Scientist: Our nanobody covers a mostly helical surface of Chlamydia trachomatis translation initiation factor IF-3, where charged side chains mix with hydrophobic patches. Numbering runs sequentially along each chain.

Target: MALNLRINRQIRAPRVRVIGSAGEQLGILSIKEALDLAKEANLDLVEVASNSEPPVCKIMDYGKYRYDVTKKEKDSKKAQHQVRIKEVKLKPNIDDNDFLTKAKQARAFIEKGNKVKVSCMFRGRELAYPEHGYKVIQRMCQGLEDIGFVESEPKLNGRSLICVIAPGTLKTKKK

Starting binder: EVQLVESGGGLVQPGRSLTLSCAASGFTISRYWTGWYRQAPGKQRELVAAIFFSSKYYADSVKGRFTISRDNAKNSIYLQMNSLRPEDTALYYCAADLAVSLRSYDYWGQGTQVTVSS

A model of the two together, with the target as the first chain:
């Protein structure tokens, strides 16, 4: 969804493809003709596809459009207000029993709708064997792939390898 | 079945370059930690370079000279080895770590020999 589209006199193209307020195709018009049509309808001329040649413009109420987009964004942020990020800490040399305990904790967090920050801190000479940390992080990510997806890829920040797993599947992330 | 097949080894003079290739089958290489190990005669196997998501790792002995890359369309990883030295002489292995059902499984290729000699 796009905010801050070019409208009315902000549109620089000399000719534009115009879609009427009811979705009717009005064809390719000069910018002057398009602006006049929007003015006669007491609406705005809005550039909805600037990368097209000629650009595509729609005659619509831009104030209402911005209100609807802003409201949808605010409602999405309000729904996320209760989403928290929980942390699960792993050691590069974590044994299987401790790993399973951490995985159970991470799963429970995801099931309750939380994001999980998975971190693996290297201590001392452990940085000389970074594969151990990457493999542990991989085990966690793959073990949760049925209920979560990697939102932030594993990155080494100082001595900590960190990623973030969010609830849902990759299909819910595509927009 | 999971397989890793290395190629591109050979005999080269010091200062020259080689590109190693590793073709993977039975799994999608971009989903897993993968990398290159090497083992010289009488020495322990060591990690040379690895790639996981967008993160890359290089051993200190090869930084600035070796570059790991991945081609997802060919399901392969590569090791570009520049400014080769006699101490780079080793059997080079492609490796992958697959995580399934909260377990980690290591897979190895058979290796490709790189010999750096006058």
């Amino acid at each position: 969804m796009a905010l801050n589209l070019r409208i009315n006199r902000q549109i620089r193209a000399p000719r534009v493809r115009v879609i009427g307020s009811a979705g009717e195709q009005l064809g390719i018009l000069s910018i002057k003709e398009a602006l006049d049509l929007a003015k006669e309808a007491n609406l705005d001329l809005v550039e909805v596809a600037s990368n097209s040649e000629p650009p595509v413009c729609k005659i619509m109420d831009y104030g209402k459009y911005r209100y609807d987009v802003t409201k949808k964004e605010k409602d999405s942020k309000k729904a996320q207000h209760q989403v928290r990020i929980k942390e699960v800490k792993l050691k590069p040399n974590i044994d299987d029993n401790d790993f399973l305990t951490k995985a159970k904790q991470a799963r429970a967090f995801i099931e309750k709708g939380n994001k999980v920050k998975v971190s693996c801190m290297f201590r001392g000479r452990e940085l000389a064997y970074p594969e151990h940390g990457y493999k542990v992080i991989q085990r966690m990510c793959q073990g949760l792939e049925d209920i979560g997806f990697v939102e932030s890829e594993p990155k080494l920040n100082g001595r900590s390898l960190i990623c973030v797993i969010a609830p849902g599947t990759l299909k819910t992330k595509k927009k | 079945e999971v397989q890793l097949v290395e190629s591109g080894g050979g005999l080269v003079q010091p200062g020259r370059s080689l590109t190693l290739s590793c073709a993977a089958s039975g799994f999608t290489i971009s989903r897993y930690w993968t990398g290159w190990y090497r083992q010289a005669p009488g020495k322990q196997r060591e990690l040379v370079a690895a790639i996981f998501f967008s993160s890359k790792y290089y051993a200190d002995s090869v930084k600035g000279r070796f570059t790991i890359s991945r081609d997802n369309a060919k399901n392969s990883i590569y090791l570009q080895m520049n400014s080769l030295r006699p101490e780079d002489t080793a059997l080079y292995y492609c490796a992958a770590d697959l995580a399934v059902s909260l377990r980690s499984y290591d897979y190895w290729g058979q290796g490709t020999q790189v010999t750096v000699s006058s």

Colleague: Structures and binding changes alike are computed, not measured, with a prediction model judging each variant's interface.

Scientist: What does the first round, W33->N/F52->M on the binder, do?

Colleague: It is predicted to be tolerated, and the start remains the current lead. In CDR1, N33 trades tryptophan's packing for hydrogen bonds to target Y134 and Q138, which may compensate. In CDR2, M52 still rests against target Y134.

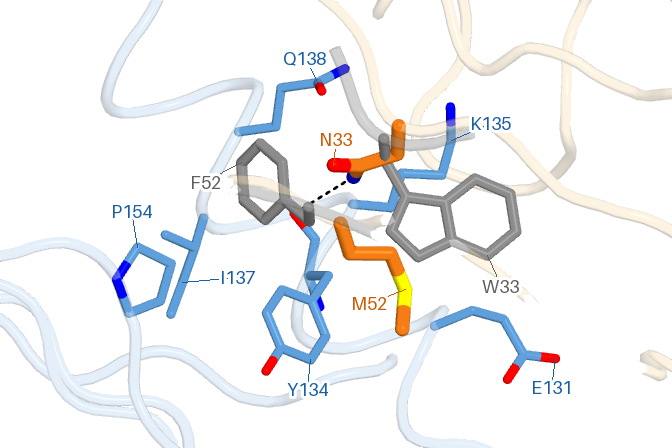
W33->N/F52->M, with old side chains gray, new ones orange and target residues, including Y134 and Q138, blue. Throughout, dashed lines are the polar contacts of just the one model drawn; some don't hold up in repeat predictions, and the text doesn't count them.

Scientist: And R31->Q/W33->L/A99->D/L102->Y?

Colleague: The modelled interaction gets far weaker, with no reliable pose. Glutamine cannot replace R31's salt bridge to target E145, though any of the substitutions could be responsible.

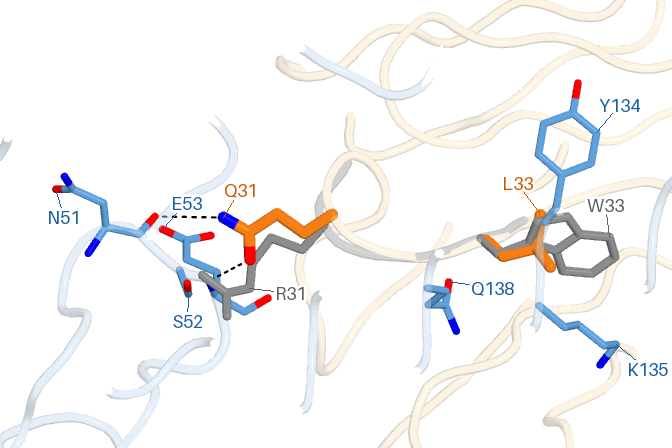
W33->L/R31->Q near target E53, Y134 and Q138, with the old binder overlaid on the new pose.

Scientist: What about W33->V/F52->M/Y57->M/R103->D?

Colleague: That is predicted to be very damaging, leaving the binder's placement uncertain. Three aromatic rings that covered target P130, Y134 and their neighbours disappear together, perhaps removing too much packing surface.

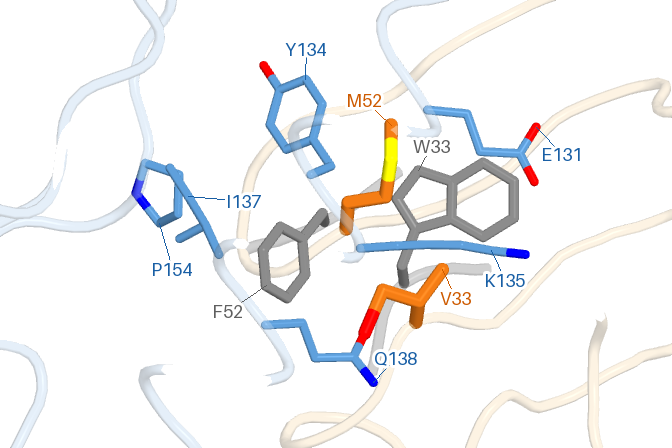
W33->V/F52->M with target E131, Y134 and K135.

Scientist: Next, Y57->A/D97->W?

Colleague: The modelled interaction gets weaker. In CDR3, W97 lies against target K135, Q138 and R139, but A57 hardly reaches target P130, and binder W33 loses its contact with target K135.

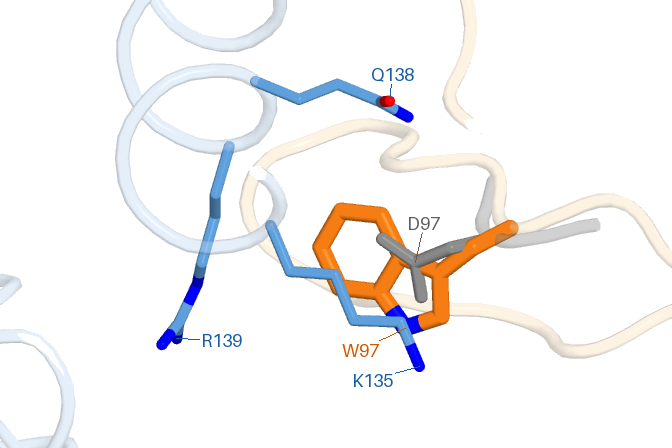
D97->W beside target K135, Q138 and R139.

Scientist: How does W33->S/F52->Y/S54->N/Y57->V fare?

Colleague: It is predicted to be severely damaging. Serine hydrogen-bonds to target Q138 but lacks tryptophan's broad face. The binder shifts, separating its F53 from target V150 and breaking the bond from its S55 to target P154.

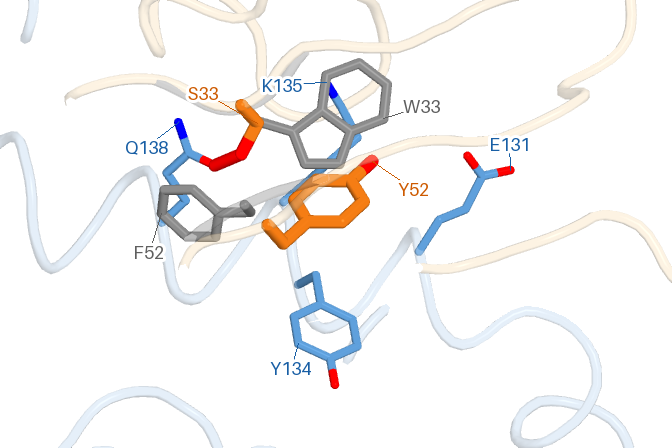
F52->Y/W33->S near target Y134 and Q138, with the old binder overlaid on the new pose.

Scientist: And F53->L/Y57->F/D97->F/S104->T?

Colleague: This round weakens the modelled interaction. The smaller L53 loses target P154, and F97 cannot make aspartate's side-chain hydrogen bond to target Q138. Binder F57 and T104 preserve the earlier contacts.

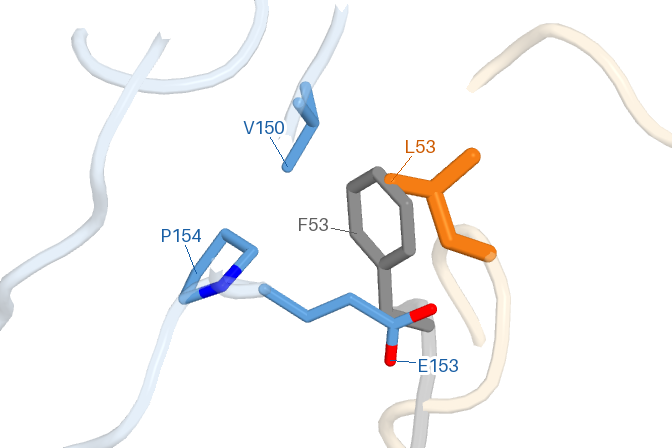
F53->L with target V150, E153 and P154.

Scientist: What happens with R31->N/S54->R/S55->I/Y57->M?

Colleague: The modelled interaction becomes much weaker, and no dependable pose emerges. The charge that paired with target E145 is gone, and bulky residues replace the serines bonded to target E153 and P154, possibly crowding that edge.

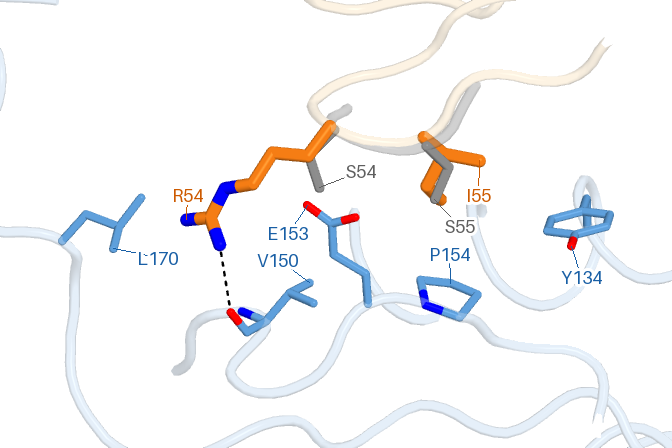
S54->R/S55->I near target E153 and P154, with the old binder overlaid on the new pose.

Scientist: Then Y57->W/A99->Y/R103->K/D106->Y?

Colleague: Heavy damage is predicted, and the new contacts are uncertain. Tyrosine cannot maintain D106's salt bridge to target K135, and may be too large where A99 sat against the target helix.

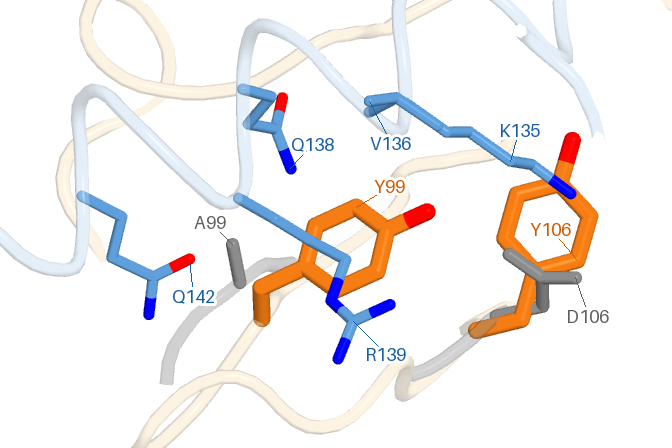
A99->Y/D106->Y with target K135, R139 and Q142.

Scientist: What about just F53->L/D97->F?

Colleague: The pair is predicted to be tolerated, without displacing the current lead. Binder L53 loses target V150 and P154, while F97 and framework Y37 gain contacts with target E131, perhaps balancing the loss.

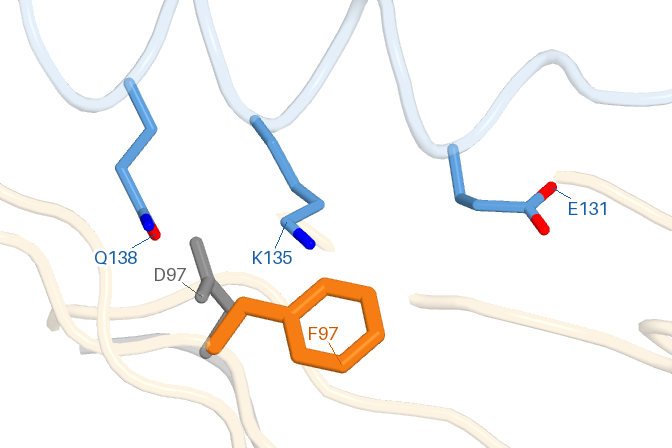
D97->F beside target E131, K135 and Q138.

Scientist: And Y32->Q/F52->L/S54->N/A99->H?

Colleague: The modelled interaction gets far weaker, with no trustworthy placement. Binder Y32, F52 and A99 all touched target Q138, so changing them together may spoil the fit around it.

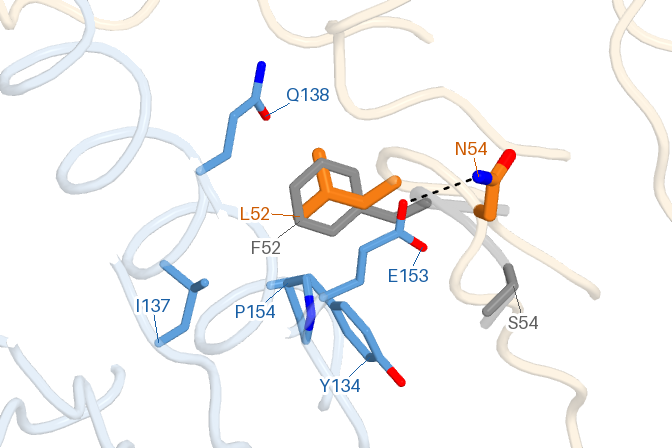
F52->L/S54->N with target Y134, Q138 and E153.

Scientist: How about F52->Y/F53->L?

Colleague: Predicted binding is essentially unchanged, so the pair is not kept. Binder Y52 preserves the ring's contacts with target Y134, Q138 and P154. Leucine gives up target V150, while binder T28 gains hydrogen bonds to target E53.

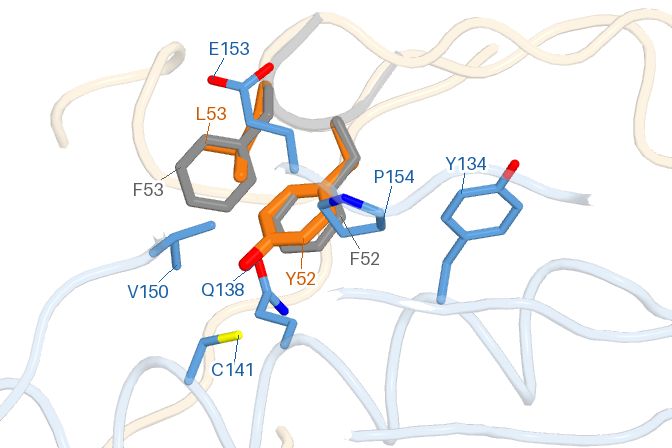
F52->Y/F53->L near target Y134, V150 and P154, with the old binder overlaid on the new pose.

Scientist: And R31->Y/S55->M?

Colleague: These are predicted to be highly damaging, and the pose is unresolved. Losing the charge opposite target E145 could matter, as could enlarging the serine that bonded to the backbone of target P154.

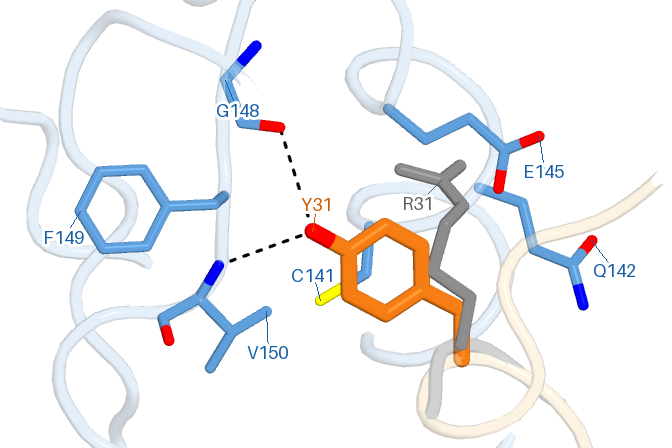
R31->Y near target Q142 and E145, with the old binder overlaid on the new pose.

Scientist: What does A99->V/L102->Y do?

Colleague: It is predicted to be advantageous and becomes the current lead. Binder V99 keeps alanine's contacts with target Q138, R139 and Q142. Like leucine, Y102 covers the hydrophobic patch of target F99, L100 and A103, but it adds hydrogen bonds to target R107 and the backbone of target G143. A ring with a polar tip plausibly suits this patch and its rim, though valine may also contribute.

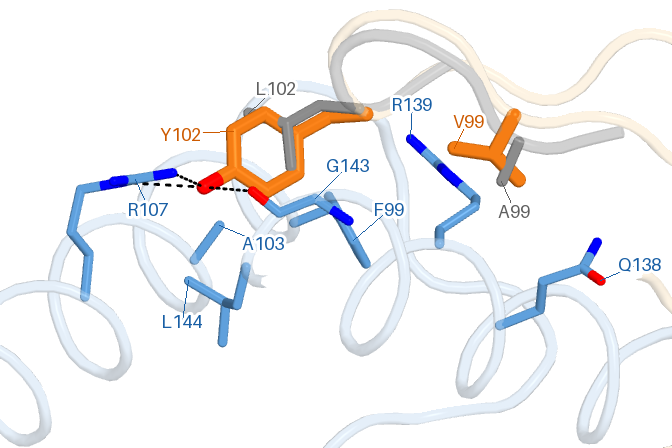
L102->Y/A99->V with target F99, A103, R107, R139 and G143.

Scientist: Building on that, Y32->Q/D97->S?

Colleague: It is predicted to be tolerated, but is not carried forward. Binder Q32 replaces packing against target Q138 and Q142 with hydrogen bonds, and S97 retains the backbone bond to target Q138. Binder R31 loses its salt bridge, suggesting that pairing is dispensable here.

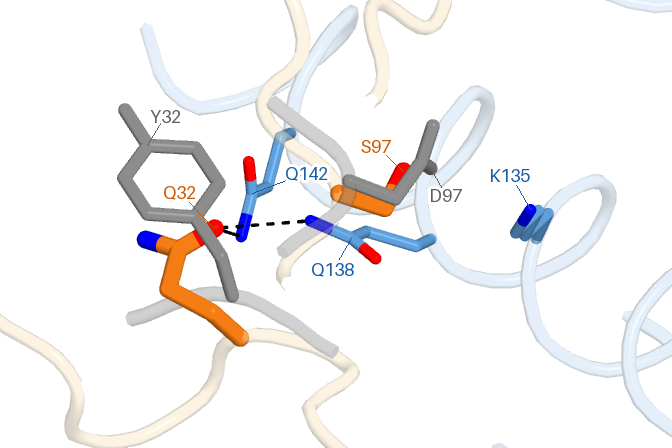
D97->S/Y32->Q beside target K135, Q138 and Q142.

Scientist: And Y32->T/F53->L?

Colleague: The modelled interaction gets weaker. Threonine only grazes target Q138 and Q142, perhaps lacking the reach of tyrosine or glutamine, and binder L53 loses target P154.

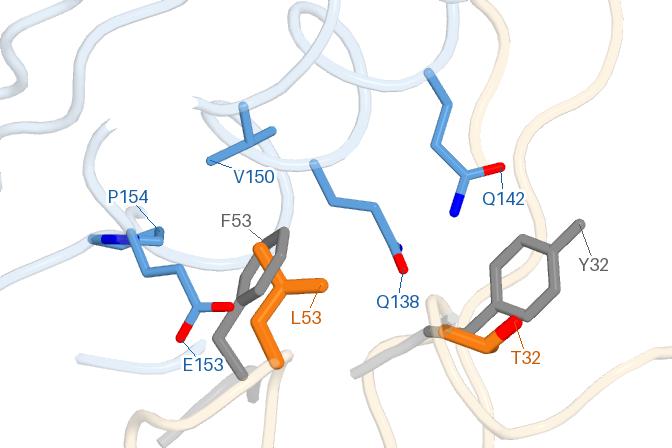
F53->L/Y32->T with target Q138, Q142, V150 and P154.

Scientist: What about F53->I/Y102->K?

Colleague: Severe damage is predicted, without a credible pose. Both hydrophobic patches lose an aromatic partner, and lysine would bring positive charge near target R107, probably an unfavorable match.

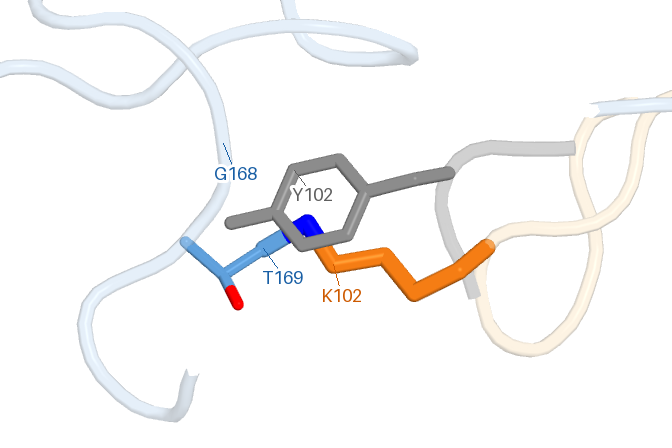
Y102->K near target G168 and T169, with the old binder overlaid on the new pose.

Scientist: And F52->Y/Y57->M?

Colleague: The modelled interaction gets stronger, making this the current lead. Binder Y52 keeps phenylalanine's partners, while position 57 moves from target P130 to Y134, which binder W33 releases. Flexible methionine may fit well against that ring, but neither substitution is isolated.

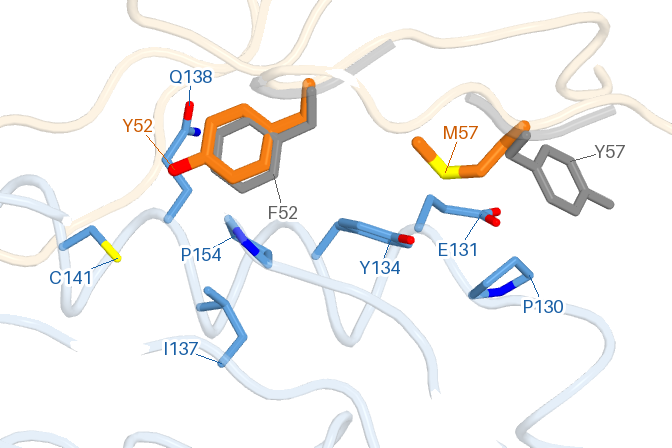
F52->Y/Y57->M with target P130, Y134, Q138 and P154.

Scientist: How does F53->L/D97->F fare on this background?

Colleague: Here it is predicted to be damaging. Binder L53 again loses target V150 and P154, but now F97 gains no contact with target E131 and framework L47 loses its own. The earlier compensation seems absent.

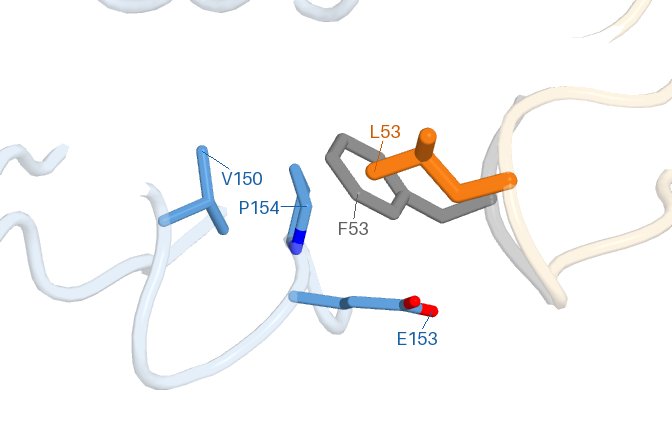
F53->L beside target V150, E153 and P154.

Scientist: And W33->F/D97->F/S101->G/S104->G?

Colleague: The modelled interaction gets slightly stronger, and this becomes the current lead. Binder F33 regains target Y134, and F97 exchanges a side-chain hydrogen bond for packing against target R139. The glycines scarcely contact the target, and binder Y102 loses its bond to target G143. No single substitution can claim the small gain.

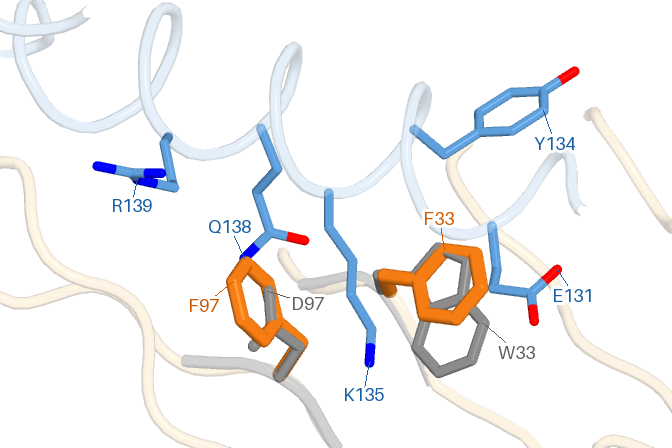
W33->F/D97->F with target Y134, K135, Q138 and R139.

Scientist: Which design is best overall?

Colleague: That one, with predicted binding far stronger than at the start. It carries W33->F/F52->Y/Y57->M/D97->F/A99->V/S101->G/L102->Y/S104->G.

Final binder: EVQLVESGGGLVQPGRSLTLSCAASGFTISRYFTGWYRQAPGKQRELVAAIYFSSKMYADSVKGRFTISRDNAKNSIYLQMNSLRPEDTALYYCAAFLVVGYRGYDYWGQGTQVTVSS

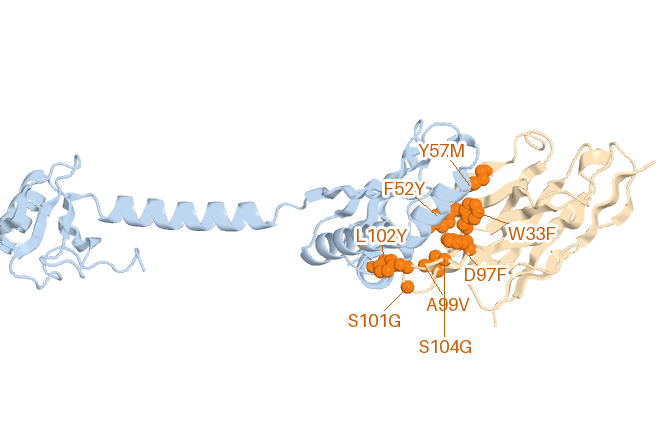
The final complex, with the target pale blue, the binder pale orange and changed side chains as orange spheres.

Scientist: So what does this target want from a binder?

Colleague: The predictions favor aromatic packing bordered by polar contacts. Rings at binder positions 33 and 52, with methionine at 57, surround target Y134, while the backbones at 33 and 97 bond to target Q138. Phenylalanine at binder position 53 spans target V150 to P154 more fully than leucine. In CDR3, they favor a compact hydrophobic residue at 99 together with tyrosine at 102, whereas 97 accepts varied side chains depending on context.

At the edges, they favor keeping binder R31 and D106 opposite target E145 and K135, serines at 54 and 55, and enough reach at 32. They discourage stripping several rings at once, bulk or charge at 99, and lysine at 102. Because substitutions always came in groups, each of these preferences remains an inference.